# Mutations in a minibinder against a bacterial YraN family protein

Target, a bacterial YraN family protein: MSYDKHGRGMVAVNLVHNYLIKKGYQVFNEDQSQGIIDMVAINEEGDILLIDVKALARRTDGTKINRILRLNQKKLEQVLGIKIQLIYADVDTGEIEFNRR

Starting minibinder: MSFIEFLKRIKEFLKLIKDYSKDERKEFIKSVIFILLAAFKYMLKKFAEKDEARAKRAEEYEKFIEELEELMKELE

Predicted starting complex, target first:
Amino acid sequence: MSYDKHGRGMVAVNLVHNYLIKKGYQVFNEDQSQGIIDMVAINEEGDILLIDVKALARRTDGTKINRILRLNQKKLEQVLGIKIQLIYADVDTGEIEFNRR
Amino acid sequence: MSFIEFLKRIKEFLKLIKDYSKDERKEFIKSVIFILLAAFKYMLKKFAEKDEARAKRAEEYEKFIEELEELMKELE
Repeated sequence: MSYDKHGRGMVAVNLVHNYLIKKGYQVFNEDQSQGIIDMVAINEEGDILLIDVKALARRTDGTKINRILRLNQKKLEQVLGIKIQLIYADVDTGEIEFNRR
Repeated sequence: MSFIEFLKRIKEFLKLIKDYSKDERKEFIKSVIFILLAAFKYMLKKFAEKDEARAKRAEEYEKFIEELEELMKELE
């Protein structure tokens, strides 16, 4: 398997998927679709997460590089009234960062 | 926001996107369908393990989702 951009993206998605399962969510991945988000996660409290997975990257001073939503993602948030969550994964270390927005 | 209100917002949005480009409409419709199917599968799993009242509510959600799918076909 190539560990280039495509393969690392798949690993990142899998890391986030497993992370959310450990948090008690049932997780649904978007496959073979031209969709705007990567995942939906739902738990027994009725919490619904709409998820976009991002690579965890850091500047030379160690601070996380924060990503912003794409235009179509912002439009989807406005329509649904539900915020899309950015969850960051480091495919080399397995580190996950998720700050609920 | 209740799940029923969420479905109503999607229904109104699908009417409003008629003026979007064909590619933009397709992308949004696929994402909305994905979200609805995820929620539907989750609810069916939970209701299969619980009581008759919740199973009946799952049937109502199935019918509502079928109506949305028919509306989406009209937009394509």

All structures and binding effects described here, however plausible, were computed rather than measured.

## K46E

The K46E mutant looked like a worse predicted binder than the starting design, the first baseline. Lys46, in the binder's second helix, had formed a salt bridge with target Glu44. The mutant had no reliable pose, possibly because glutamate turned that attraction into repulsion.

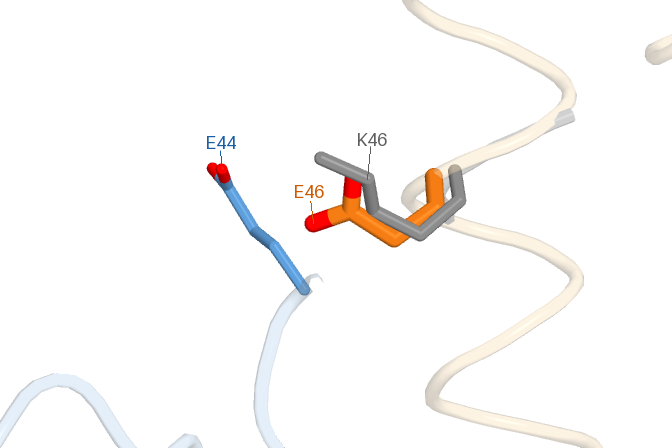
K46E beside target Glu44, with the old side chain gray, the new one orange and target residues blue. In every panel, a dashed line is a polar contact in that particular model; a bond that most other predictions lack is treated as absent in the text.

## F6E

Within the binder, F6E decreased the predicted affinity. Phe6, in the first helix, had rested against target Ile82. With glutamate the complex could not be modelled confidently, suggesting that this nonpolar patch accommodated a charge poorly.

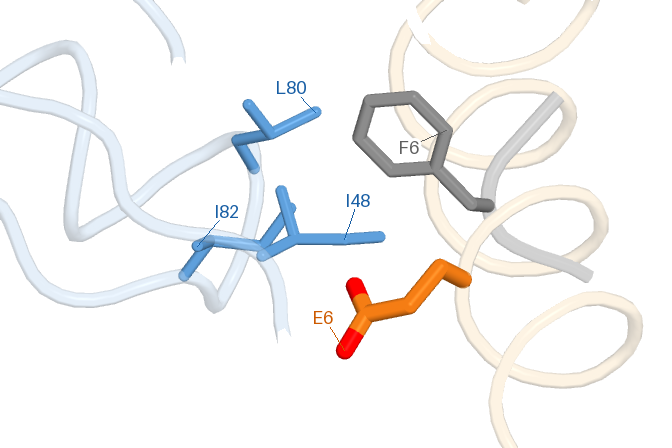
F6E with target Ile48, Leu80 and Ile82.

## M43Y

M43Y greatly helped predicted binding and became the baseline. Met43, in the second helix, had made no consistent contact, whereas tyrosine lay against target Ile42, Glu44, Glu45 and Gly46. Its broad ring probably supplied a new anchor.

The pose also shifted. Binder Val32 met target Ile36 and Ile37, and binder Ser31 moved its packing from Ile36 to Gly35. Binder Phe28 left target Lys75, and binder Phe34 left target Phe28.

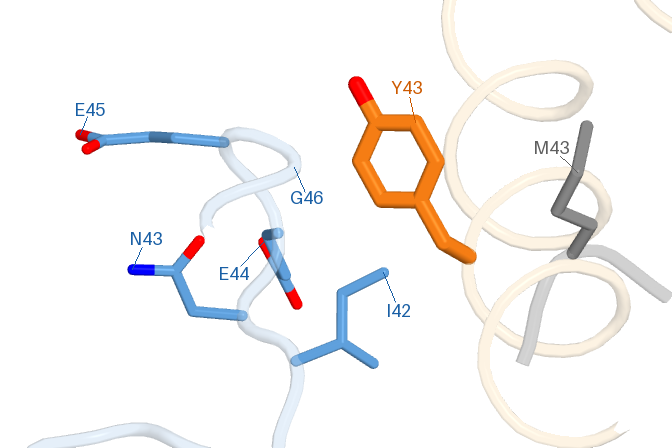
M43Y with target Ile42, Asn43, Glu44, Glu45 and Gly46.

## Y42F

The Y42F mutant appeared far worse than the baseline in the predictions. Either ring at this second-helix position packed against target Gln26 and Phe28, although binder Ala39 lost contact with target Ile42. The hydroxyl seemed to matter, but the contacts did not explain so large an effect.

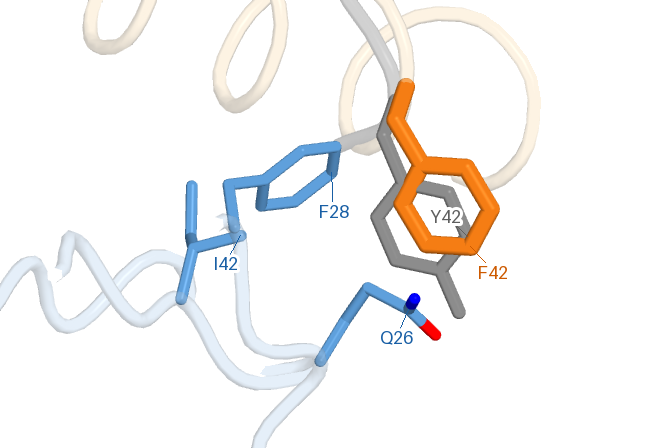
Y42F with target Gln26, Phe28 and Ile42.

## E24D

E24D sharply decreased the computed affinity. Glu24, in the second helix, only grazed target Lys75 in the baseline, yet aspartate left the pose uncertain. The shorter side chain may have reached the lysine less easily or, since aspartate favors helices less, weakened the binder's fold.

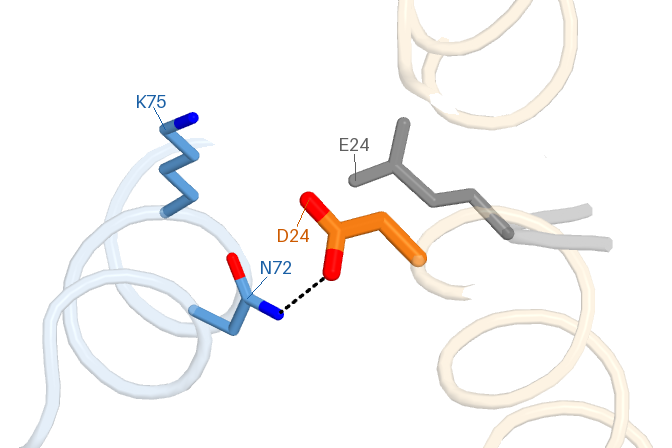
E24D with target Asn72 and Lys75.

## E24D and E27H

Together, E24D and E27H severely hurt predicted binding. Binder Glu24 had brushed target Lys75, and Glu27, a helical turn away, had leaned on target Ile36. No dependable pose emerged. Because E24D alone was already very damaging, it could only be concluded that histidine did not rescue it.

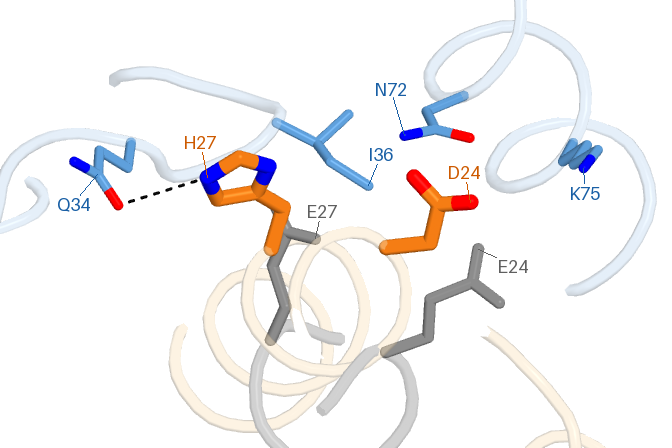
E24D and E27H with target Gln34, Ile36, Asn72 and Lys75.

## F13Y

The F13Y mutant was predicted to be a far poorer binder than the baseline. Phe13, in the first helix, had fitted against Leu76, Val79 and Leu80 of a target helix. Tyrosine gave no convincing pose, perhaps because this hydrophobic site had neither room nor a partner for its hydroxyl.

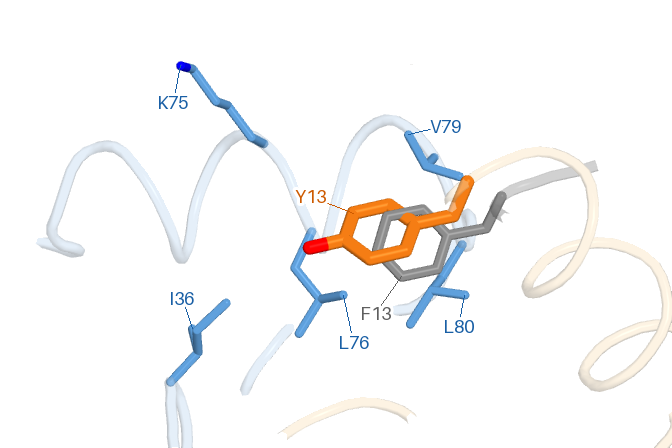
F13Y with target Ile36, Lys75, Leu76, Val79 and Leu80.

## Y20A

Y20A lowered the modelled affinity. Tyr20, in the loop between the binder's helices, had lightly touched target Lys75, while alanine made no lasting contact. Binder Tyr42 gained target Ile42, but binder Phe13 lost Leu76, so the loop tyrosine may have helped seat the first helix.

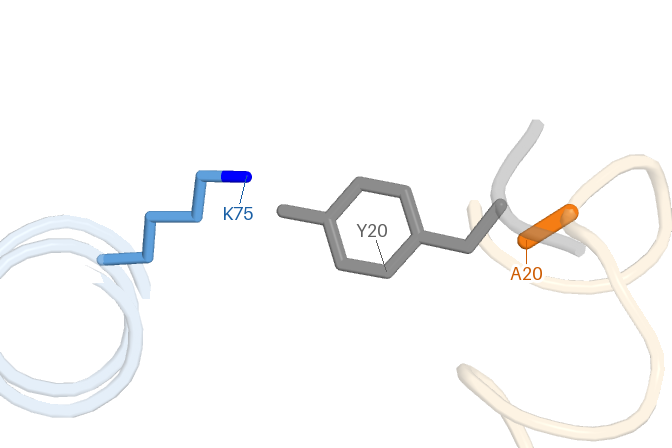
Y20A with target Lys75.

## F28A

F28A hurt predicted binding. Binder Phe28, in the second helix, had spanned target Ile36 and Leu76, whereas alanine reached only Ile36. Binder Phe13 also lost Leu76, Glu27 lost Ile36, and Ser31 exchanged packing on Gly35 for a hydrogen bond to target Glu30. The ring's bulk apparently held this region together.

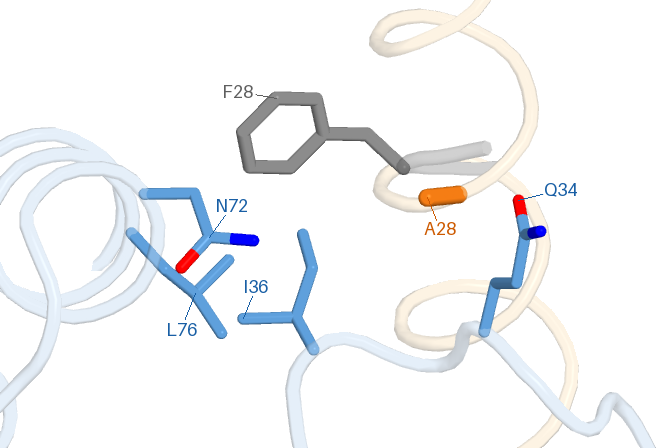
F28A with target Gln34, Ile36, Asn72 and Leu76.

## L36D

The L36D mutant looked much weaker than the baseline in the models. Leu36, in the second helix, had packed against Val40, Ile48 and Leu50 on the target's strands. Aspartate could not be placed with confidence, consistent with the cost of burying a charge among aliphatic side chains.

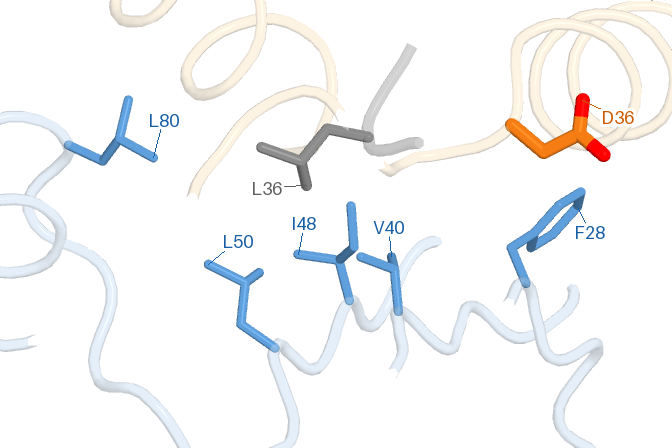
L36D, laid onto the earlier design's pose, with target Phe28, Val40, Ile48, Leu50 and Leu80.

## F13W

F13W greatly reduced the expected affinity. Tryptophan replaced the binder ring that had met target Leu76, Val79 and Leu80, and the pose again became unreliable. Tyrosine and tryptophan are both larger and more polar than phenylalanine, so either property could have been responsible.

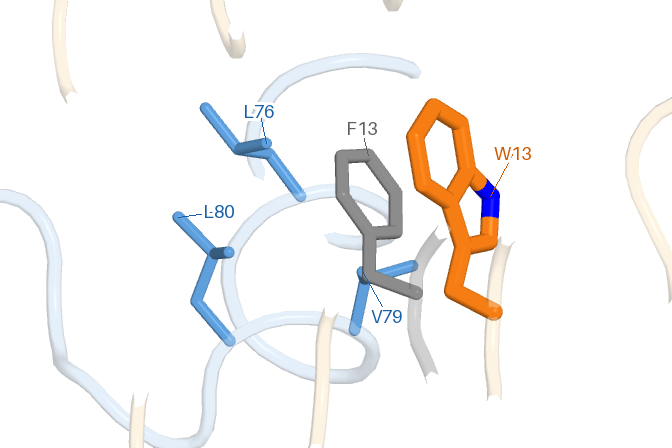
F13W with target Leu76, Val79 and Leu80.

## S31Q

S31Q was detrimental to predicted binding. Serine and glutamine at this second-helix position both touched target Gly35 and hydrogen-bonded to the backbone of Ile36. The contacts thus offered no explanation, although a longer, more flexible side chain may pay more to hold the same bond.

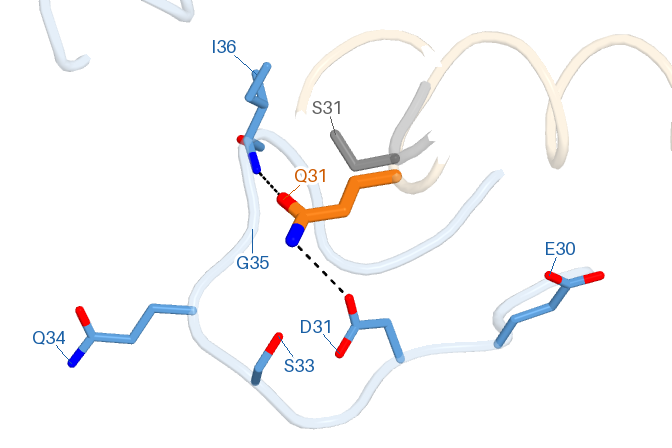
S31Q with target Glu30, Asp31, Ser33, Gln34, Gly35 and Ile36.

## I35P

The I35P mutant looked like a better predicted binder than the baseline and replaced it. Proline kept this second-helix position against target Phe28 and Val40 but gave up Glu30. Binder Tyr42 gained target Ile42, while binder Leu36 lost Val40. Proline usually disrupts helices; here its compact ring, or a slight bend, may have improved the fit to the target's strands.

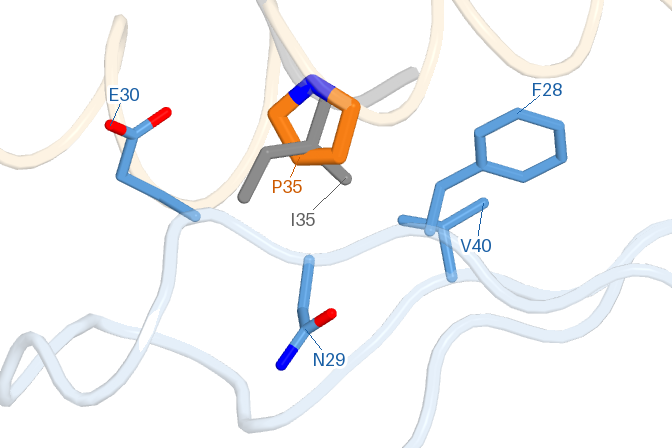
I35P with target Phe28, Asn29, Glu30 and Val40.

## F6L and F34N

Combined, F6L and F34N increased the predicted affinity, and both were carried forward. Binder Phe6 had contacted target Ile48, Leu80 and Ile82; leucine retained only Ile82, while binder Phe3 gained Gly46 and Ile48. In the second helix, Asn34 packed against target Glu30, which Phe34 had scarcely reached. Repacking of the first helix or a polar neighbor for Glu30 could have helped, but neither mutation was tested alone.

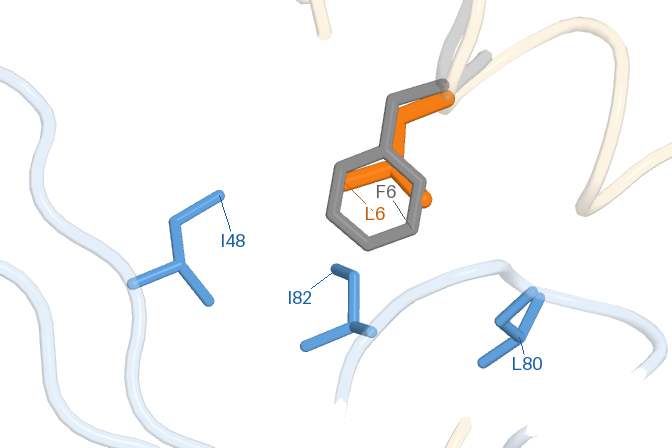
F6L with target Ile48, Leu80 and Ile82.

## A38G

A38G was about neutral for predicted binding and was not retained. Ala38, in the second helix, had rested on target Phe28, which glycine only skimmed. The methyl group seemed to add little, perhaps because binder Pro35, Ala39 and Tyr42 also covered that ring.

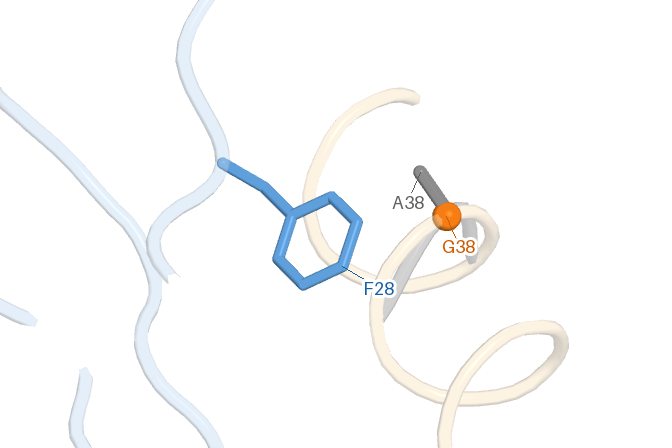
A38G with target Phe28.

## I10N

The I10N mutant was modelled as a far worse binder than the baseline. Both residues at this first-helix position made only glancing contact with target Leu80. Binder Leu6 gained Ile48 and Phe3 lost Gly46, changes that hardly explained the decline. Isoleucine may instead have supported the binder's own hydrophobic core.

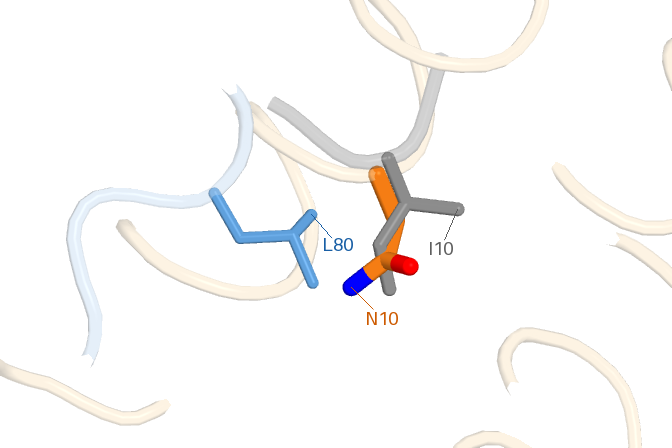
I10N with target Leu80.

## L16I

L16I left the computed affinity essentially unaltered, and the baseline stood. Isoleucine at this first-helix position packed against target Val79, which leucine had only brushed. Closer contact from an equally hydrophobic isomer brought no evident benefit.

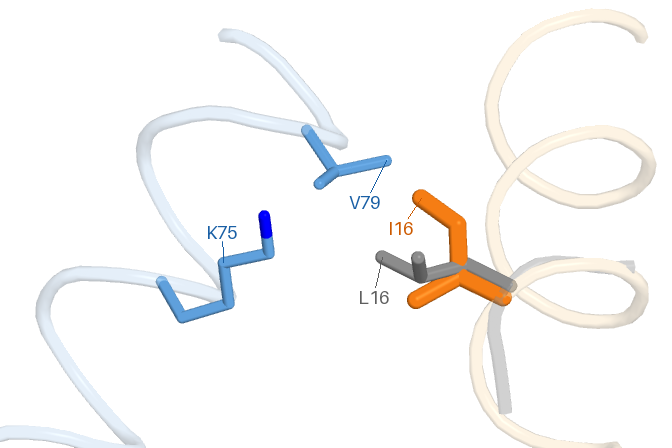
L16I with target Lys75 and Val79.

## The resulting design

The best design carried F6L, F34N, I35P and M43Y. It had a confidently modelled interface and was predicted to bind far better than the starting design.

Final minibinder: MSFIELLKRIKEFLKLIKDYSKDERKEFIKSVINPLLAAFKYYLKKFAEKDEARAKRAEEYEKFIEELEELMKELE

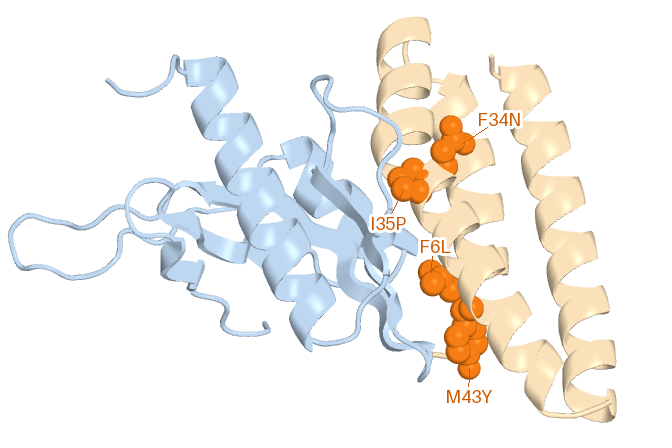
The final complex, with the target pale blue, the binder pale orange and side chains differing from the start as orange spheres.

## What the target required

Along the target's strands and adjoining loop, the predictions favored binder Tyr43 against Ile42 and Glu44 to Gly46, the only large gain from a single mutation. They also favored tyrosine over phenylalanine at binder position 42, proline over isoleucine at 35, and a nonpolar residue at 36. Beside the target's helix, they favored binder Phe13 against Leu76 and Val79, supported by aromatic residues at 20 and 28 and a hydrophobic residue at 10.

Among polar binder positions, the models preferred a small hydrogen-bonding Ser31 at the backbone of target Ile36, Glu24 near Lys75 and, as tested in the starting design, Lys46 near Glu44. Leu6 and Asn34 were supported only as a pair, while positions 16 and 38 tolerated conservative changes.

The predictions argued against acidic residues at binder positions 6, 36 and 46, larger or more polar rings at 13, asparagine at 10, and shortened side chains at 20, 24 and 28.